# Tuning a minibinder against the acetolactate synthase small subunit

The starting design is an 83-residue minibinder that lays its third helix across a target helix and pairs a short strand with a target strand. The target is the acetolactate synthase small subunit from Bacillota.

Target: MKHLHVLTVLVENNAGVLSRVAGLFARRAYNIDSLSVGETEDPAKSRMTIATHADDATLTQIKHQLAKLNEVLEIAELNKENAALREHVLIKVAAKERSAVMEICDIFRARIVDISRETLTAELTGGPSKINAFIDQLEQHEIKDLVRTGLTGLPRG

Starting design: SDAEDAEAERIARELVRQMEQFPPDSPEFKKLLAKLERLAKKSGNPKVANMLFIVRIFVAAHEMKKQGKLRNLNMRNDPRFLQ

In silico complex, binder last:
């Protein structure tokens, strides 16, 4: 069965590493939901966060293929139990029932960042289930636009 | 339909194969990328959308190689196809 998996990949800060990762996914047609790359506290190293829907066999293949890259220093799977996982979303919603939308935002602790006659725009940062639940609640109020960054994460501890 | 999905996937694979012939910053690559973008939009096919997303990552990677360093990046696949 395909499930959401999140990999954290510590890499040497080499200009070619991202194209090698992209090539790997292209050649094997692996699914990829999101990719983030960011600097770490060590300027020689960067961290990639790769979210993918895959079955266990495919995930194992992905991990093995990534491990073959010379620039890859560390690979781990992240989940809600072992990591802080976060995604940022901006959602523009029709303002037909303004008070109801504002109440949903308050419950989820989302921030309203823009108000117009016709729309409200909210931002939320949270884990996958919180983000998905927030979007689900707002769908009944006609979502006009939606932008999601994709997941990033770090192990706990 | 299954037949329409299979045809879109076949066309997408061919477009990607052709794109491999050209540098990402070339006019030929850009024309092929535009065709792939239109195909992804028209087909609504998750596999075509995934191919497009991977190509966009490759383009971003090419730009970073020109600059000589790995830069911060956040990219998300089309949310309509992540369900």
């Amino acid at each position: 069965m395909k499930h959401l998996h999140v990999l954290t990949v510590l890499v040497e800060n080499n200009a070619g590493v991202l194209s090698r990762v992209a090539g790997l996914f292209a050649r094997r047609a692996y699914n990829i939901d999101s990719l983030s790359v960011g600097e770490t506290e060590d300027p020689a190293k960067s961290r990639m966060t790769i979210a993918t829907h895959a079955d266990d066999a495919t995930l194992t293949q992905i991990k093995h293929q990534l491990a073959k890259l010379n620039e890859v220093l560390e690979i781990a799977e992240l989940n809600k139990e072992n990591a802080a996982l976060r995604e940022h979303v901006l959602i523009k919603v029709a303002a037909k029932e303004r008070s109801a939308v504002m109440e949903i935002c308050d419950i989820f602790r989302a921030r309203i960042v823009d108000i117009s006659r016709e729309t409200l725009t909210a931002e939320l940062t949270g884990g996958p289930s919180k983000i998905n639940a927030f979007i689900d609640q707002l769908e009944q109020h006609e979502i006009k636009d939606l932008v999601r960054t994709g997941l990033t994460g770090l192990p706990r501890g | 339909s299954d037949a329409e999905d299979a045809e879109a996937e076949r066309i997408a694979r061919e477009l990607v194969r052709q794109m491999e012939q050209f540098p990402p910053d070339s006019p030929e690559f850009k024309k092929l990328l535009a065709k792939l973008e239109r195909l992804a939009k028209k087909s609504g096919n998750p596999k075509v959308a995934n191919m497009l997303f991977i190509v966009r990552i490759f383009v971003a990677a090419h730009e970073m190689k020109k600059q000589g360093k790995l830069r911060n990046l956040n990219m998300r696949n089309d949310p309509r196809f992540l369900q």

The binder's Phe53, Ile54, Ile57, Phe58 and Ala61 cover a largely nonpolar patch formed by the target's Leu18, Ala22, Phe25, Ala26 and Ile32. Further along, binder Leu73, Met75 and Asn77 make backbone hydrogen bonds with target Val37, Leu35 and Asp33.

Every structure here is computed, and every verdict on binding is a prediction, not a measurement. Each design is compared with the incumbent, the best one so far.

## 1. L33M and K65E

Problem: Binder Leu33, in the second helix, has no steady target contact, while Lys65, in the third, rests against target Ala15 and Gly16. What do L33M and K65E do?

Solution: The design ranks better and becomes the incumbent. Met33 stays off the interface, Glu65 keeps the same neighbors, and binder Val16 and Glu20 now reach target Ala26 and Arg27. A negative charge may suit the positive, amino-terminal end of the target helix, though neither substitution is tested alone.

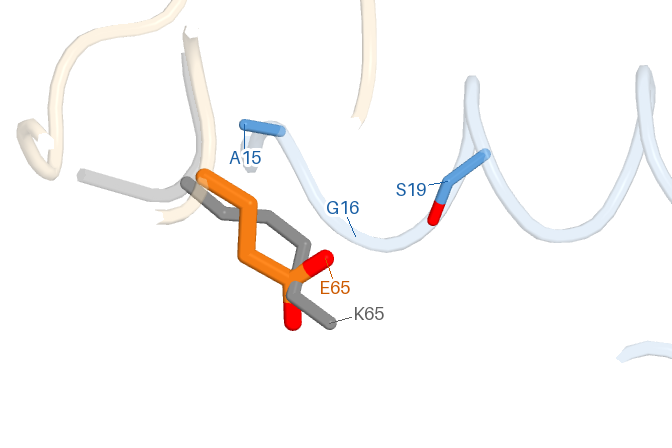
K65E near target Ala15, Gly16 and Ser19, with the old side chain gray, the new one orange and target residues blue. Each close-up shows one of several predicted models, with close polar atoms joined by dashes; some don't hold up in repeat predictions, and the text doesn't count them.

## 2. L70G and N72D

Problem: In the incumbent's loop, Leu70 only grazes target Asn13, Asn14 and Ser46, and Asn72 skims Val37, Gly38 and Glu39. How do L70G and N72D fare?

Solution: They rank worse. Gly70 has no lasting contact, and Asp72 remains peripheral. Glycine may loosen the loop, or aspartate may be repelled by the target's Glu39.

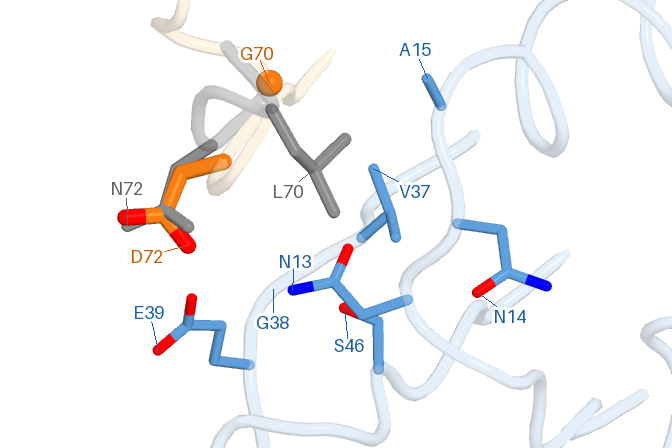
L70G and N72D beside target Asn13, Asn14, Val37 and Glu39.

## 3. I54L and L70I

Problem: Binder Ile54 sits among target Ala22, Phe25, Ala26 and Ile32, and Leu70 brushes Asn13. What happens when I54L and L70I swap these isomers?

Solution: The pair ranks far worse. Leu54 trades target Ala22 for Ala29, while Ile70 gains Val17, Leu18, Val37 and a backbone hydrogen bond to Asn13. Binder Ile57 also loses target Ile32. A poorer fit at the center may outweigh the loop's gains, but either substitution could be responsible.

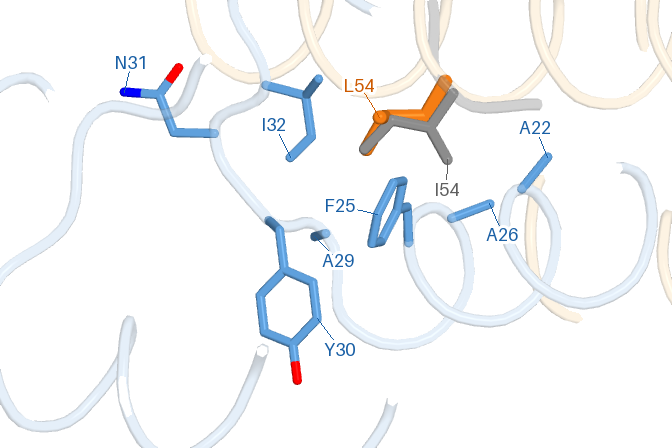
I54L among target Ala22, Phe25, Ala26, Ala29 and Ile32.

## 4. N50S and L73V

Problem: Binder Asn50, in the third helix, touches target Asn31 and hydrogen-bonds to the backbone of Ile32. Leu73 pairs with target Val37. What comes of N50S and L73V?

Solution: This design ranks worse. Val73 preserves the pairing and leans on target Val37, while Ser50 bonds to Asn31 instead of Ile32. Serine is plausibly too short to reach the original backbone partner.

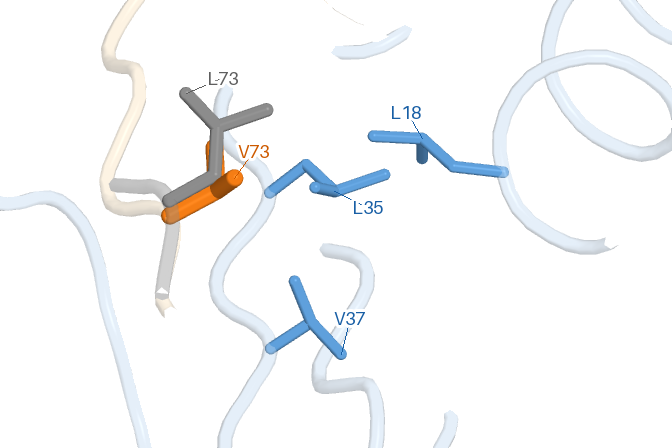
L73V with target Leu18, Leu35 and Val37.

## 5. E20K and N50R

Problem: Glu20, in the binder's first helix, forms a salt bridge with target Arg27, and Asn50 bonds to target Ile32. How do two positive charges, E20K and N50R, compare?

Solution: The result ranks worse. Lys20 drifts from the target, and Arg50 only skims Ala29, Tyr30 and Asn31. Losing either the salt bridge or the hydrogen bond could explain the drop.

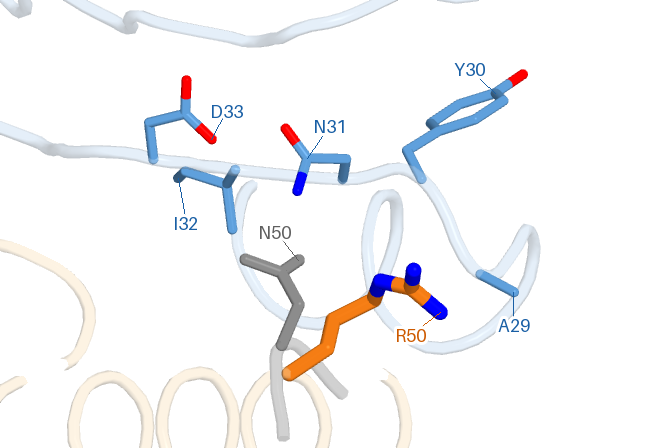
N50R along the target loop from Ala29 to Asp33.

## 6. I57T

Problem: Binder Ile57 lies mid-helix against target Ala22 and Ile32. What does the similarly branched threonine of I57T do there?

Solution: It ranks far worse. Thr57 makes only a faint contact with target Ala22, and binder Ala61 loses target Ser19. A smaller, polar side chain probably leaves this greasy patch underfilled.

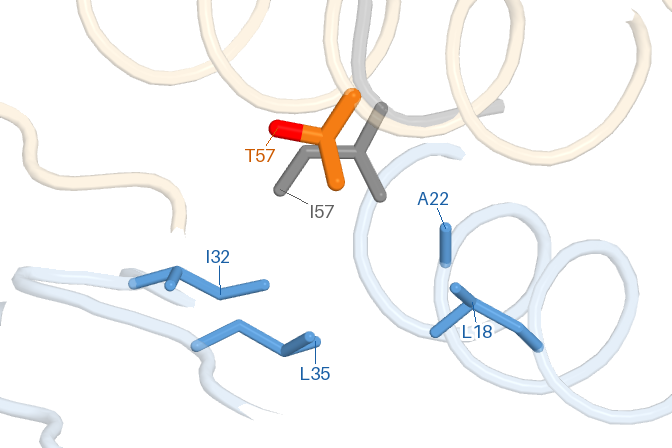
I57T facing target Leu18, Ala22, Ile32 and Leu35.

## 7. F58L and L73P

Problem: Binder Phe58 covers target Ser19 and Ala22, and Leu73 pairs with target Val37. Where do F58L and L73P land?

Solution: Together they rank far worse. Leu58 keeps both neighbors and Pro73 still bonds to target Val37, so the contacts don't explain it. Proline is a suspect because it lacks a backbone NH and often distorts strands.

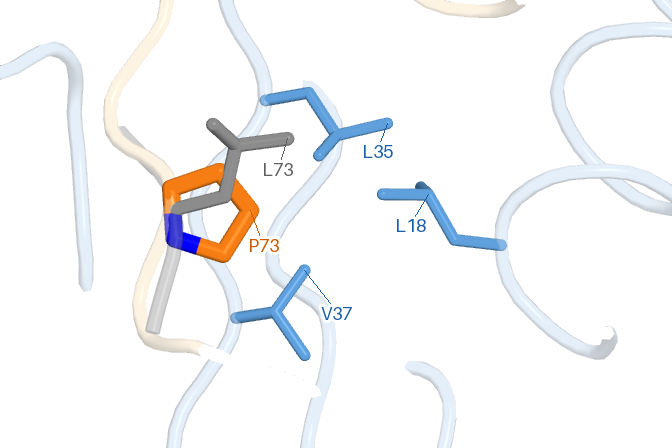
L73P next to target Leu18, Leu35 and Val37.

## 8. N50R

Problem: Binder Asn50 meets target Asn31 and the backbone of Ile32. What does N50R do by itself?

Solution: Alone, it ranks far worse. Arg50 still touches target Asn31, but gives up the hydrogen bond and sits near the target's positively charged Lys2. Like serine, arginine misses the backbone partner, which suggests that asparagine's length and amide suit this spot.

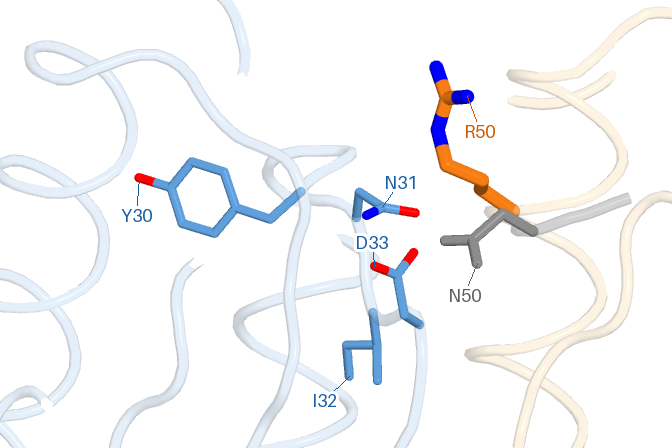
N50R beside target Tyr30, Asn31, Ile32 and Asp33.

## 9. F58L and N74S

Problem: Binder Phe58 lies over target Ser19 and Ala22, while Asn74, in the strand, has only glancing contact with Leu35, Ser36 and Thr149. What follows from F58L with N74S?

Solution: The combination ranks better and takes over as incumbent. Leu58 retains target Ala22, Ser74 hydrogen-bonds to the backbone of target Thr149, and binder Asn72 bonds to that of Glu39. These bonds may steady the strand, although credit can't be divided between the substitutions. Leucine's acceptance here also adds to the suspicion of proline in design 7.

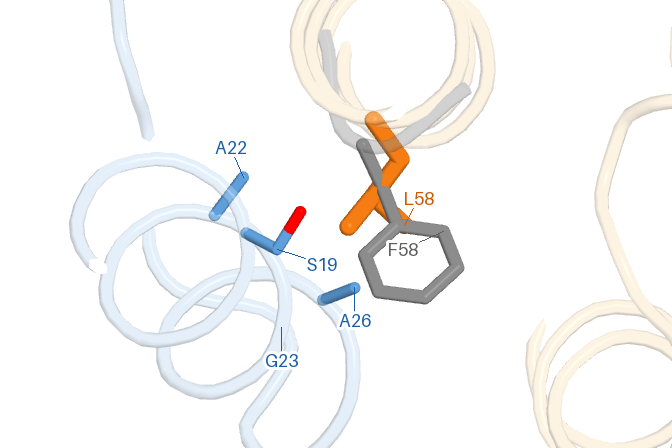
F58L over target Ser19, Ala22, Gly23 and Ala26.

## 10. A61L and N72D

Problem: Binder Ala61 sits against target Leu18 and Ser19, and Asn72 now bonds to target Glu39. What is the effect of A61L and N72D?

Solution: The design ranks far worse. Leu61 touches only Leu18, Asp72 loses the hydrogen bond, and binder Ile57 comes away from target Leu18 and Ala22. Leucine may wedge the helices apart, while aspartate again puts an acid near an acid.

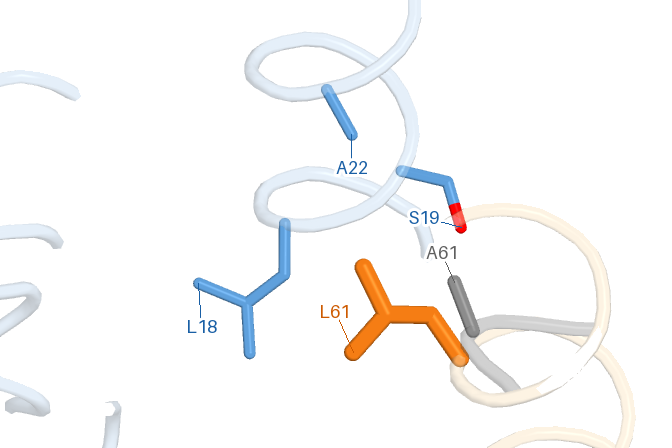
A61L against target Leu18, Ser19 and Ala22.

## 11. M75L

Problem: Binder Met75 pairs with target Leu35 through the backbone. Does M75L change anything?

Solution: It ranks about the same, and the incumbent stays. Leu75 keeps the pairing, so either nonpolar side chain seems to serve.

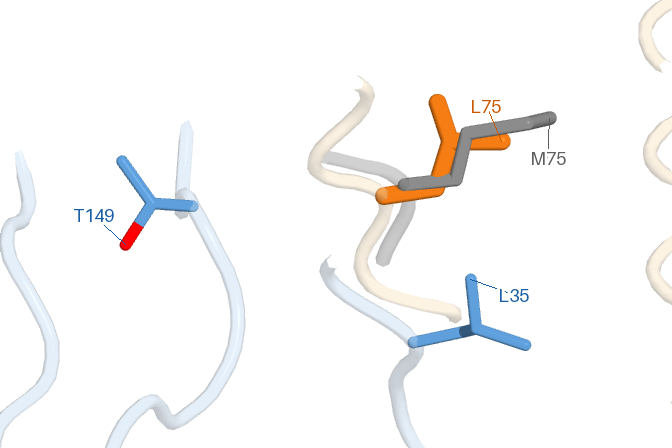
M75L near target Leu35 and Thr149.

## 12. A60V

Problem: Ala60, in the binder's third helix, has no consistent target contact. What does A60V bring?

Solution: This one ranks better and is the new incumbent. Val60 doesn't touch the target either, though binder Leu73 now nestles against target Val37. The extra bulk may firm up the binder's own packing, but the contacts offer no direct explanation.

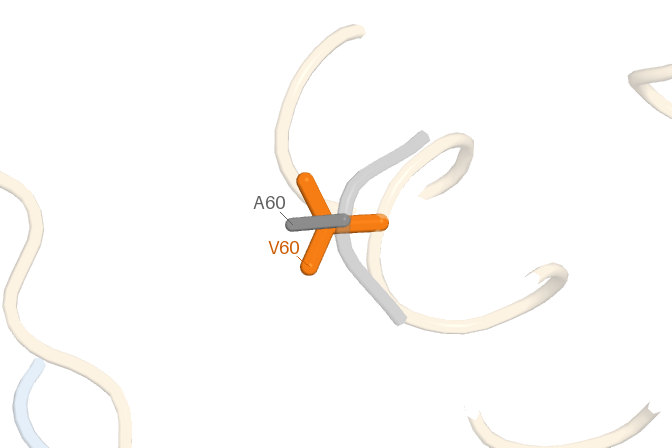
A60V, with no target residue close enough to be drawn.

## 13. M64F

Problem: Binder Met64, late in the third helix, leans on target Leu18. How does the aromatic ring of M64F fare?

Solution: The ranking is essentially unchanged, so Met64 stays. Phe64 also meets target Leu18, and binder Leu73 picks up Leu35. This edge of the patch appears to have room for either large nonpolar residue.

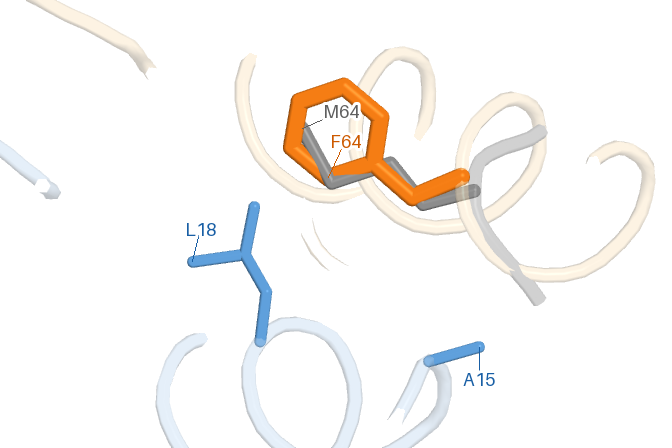
M64F beside target Ala15 and Leu18.

## 14. R71I and M75Q

Problem: Binder Arg71, in the loop, brushes target Val37, and Met75 pairs with target Leu35. What do R71I and M75Q yield?

Solution: They rank far worse. Both new residues keep the old contacts, but binder Leu70 loses target Val17 and Val37, and Met64 loses Leu18. Isoleucine may reshape the loop, or polar glutamine may be unwelcome where methionine and leucine both fit.

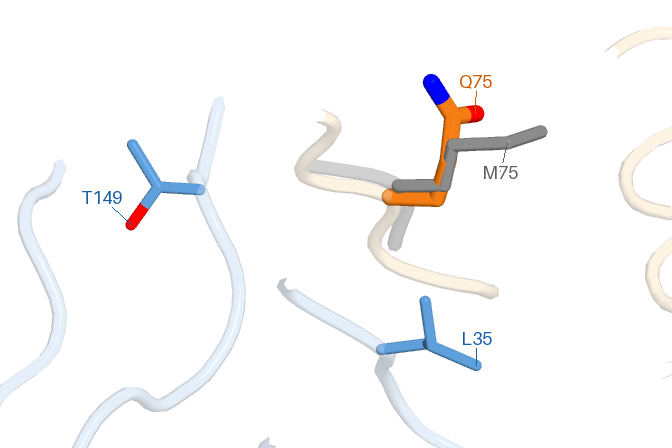
M75Q near target Leu35 and Thr149.

## 15. F53L

Problem: Binder Phe53 rests on target Ile32. What happens with the smaller side chain of F53L?

Solution: The substitution ranks far worse. Leu53 still reaches Ile32, but binder Asn50 loses its hydrogen bond to that residue, and binder Val16 leaves target Ala26. The ring probably helps seat this end of the helix.

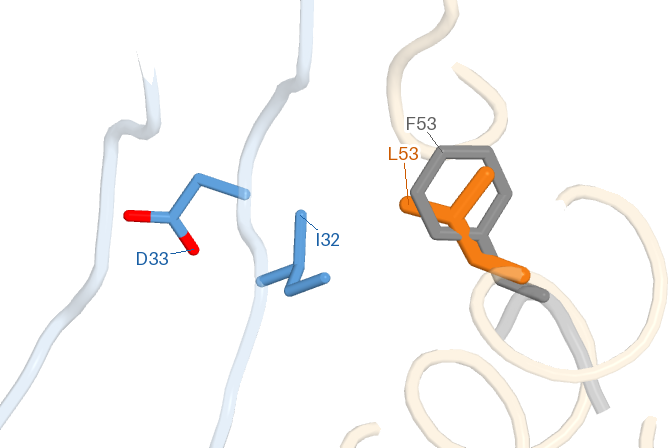
F53L next to target Ile32 and Asp33.

## 16. N72L

Problem: Binder Asn72 hydrogen-bonds to the backbone of target Glu39. How does the similarly sized leucine of N72L compare?

Solution: Leucine ranks far worse. It only grazes target Val37 and Gly38, and binder Leu70 and Met64 lose target Asn13 and Leu18, respectively. Neither leucine nor aspartate has a side-chain hydrogen bond donor, so the amide likely matters beyond avoiding charge repulsion.

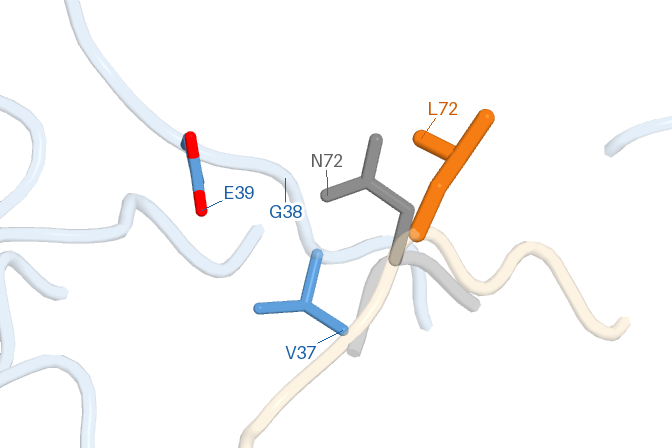
N72L alongside target Val37, Gly38 and Glu39.

## 17. L58I and L73A

Problem: Binder Leu58 touches target Ala22, and Leu73 meets target Val37 with both backbone and side chain. Where do L58I and L73A leave things?

Solution: The design ranks about level with the incumbent, which stays. Ile58 keeps Ala22, and Ala73 keeps the backbone bond without the side-chain contact. Position 73 seems to contribute mainly through its backbone.

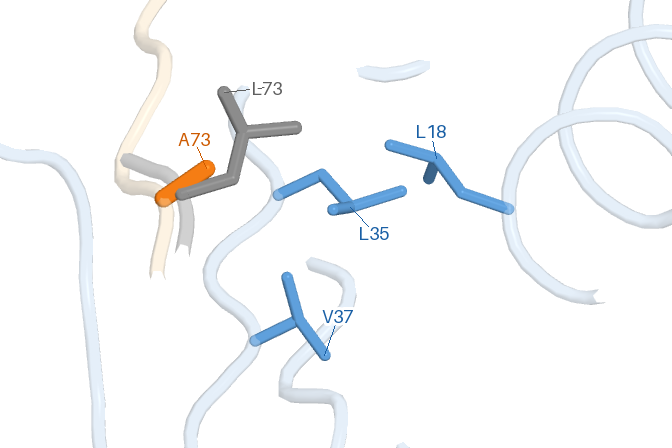
L73A facing target Leu18, Leu35 and Val37.

## What this target wants

The best overall is design 12, which carries L33M, F58L, A60V, K65E and N74S. It ranks far better than the start, with a confidently predicted interface.

Final design: SDAEDAEAERIARELVRQMEQFPPDSPEFKKLMAKLERLAKKSGNPKVANMLFIVRILVVAHEMEKQGKLRNLSMRNDPRFLQ

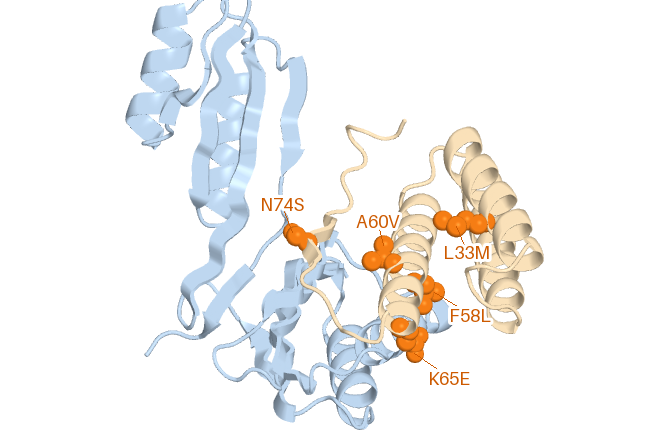
The final complex, with the target pale blue, the binder pale orange and the side chains that differ from the start as orange spheres.

The predictions favor a close nonpolar fit over the target's Leu18, Ala22 and Ile32. On the binder, that means aromatic Phe53 and branched, hydrophobic Ile57. Ile54 and small Ala61 also look worth keeping, though their replacements were tested only in pairs. Position 58 accepts leucine or isoleucine, position 64 accepts methionine or phenylalanine, and valine is preferred to alanine at 60, just off the interface.

Around that core, the predictions favor polar side chains that reach the target's backbone: Asn50 to Ile32, Asn72 to Glu39 and, less certainly, Ser74 to Thr149. The best design also places binder Glu20 against target Arg27 and Glu65 near target Ser19, and keeps the untested salt bridge from binder Arg76 to target Glu87.

The binder's strand should stay paired with target Val37, Leu35 and Asp33, with methionine or leucine at 75. The clearest things to avoid are shrinking Phe53, making Ile57 smaller and polar, and replacing the amide of Asn50 or Asn72. Glycine at 70, proline at 73 and glutamine at 75 appear only in paired substitutions that rank lower, so they call for caution too.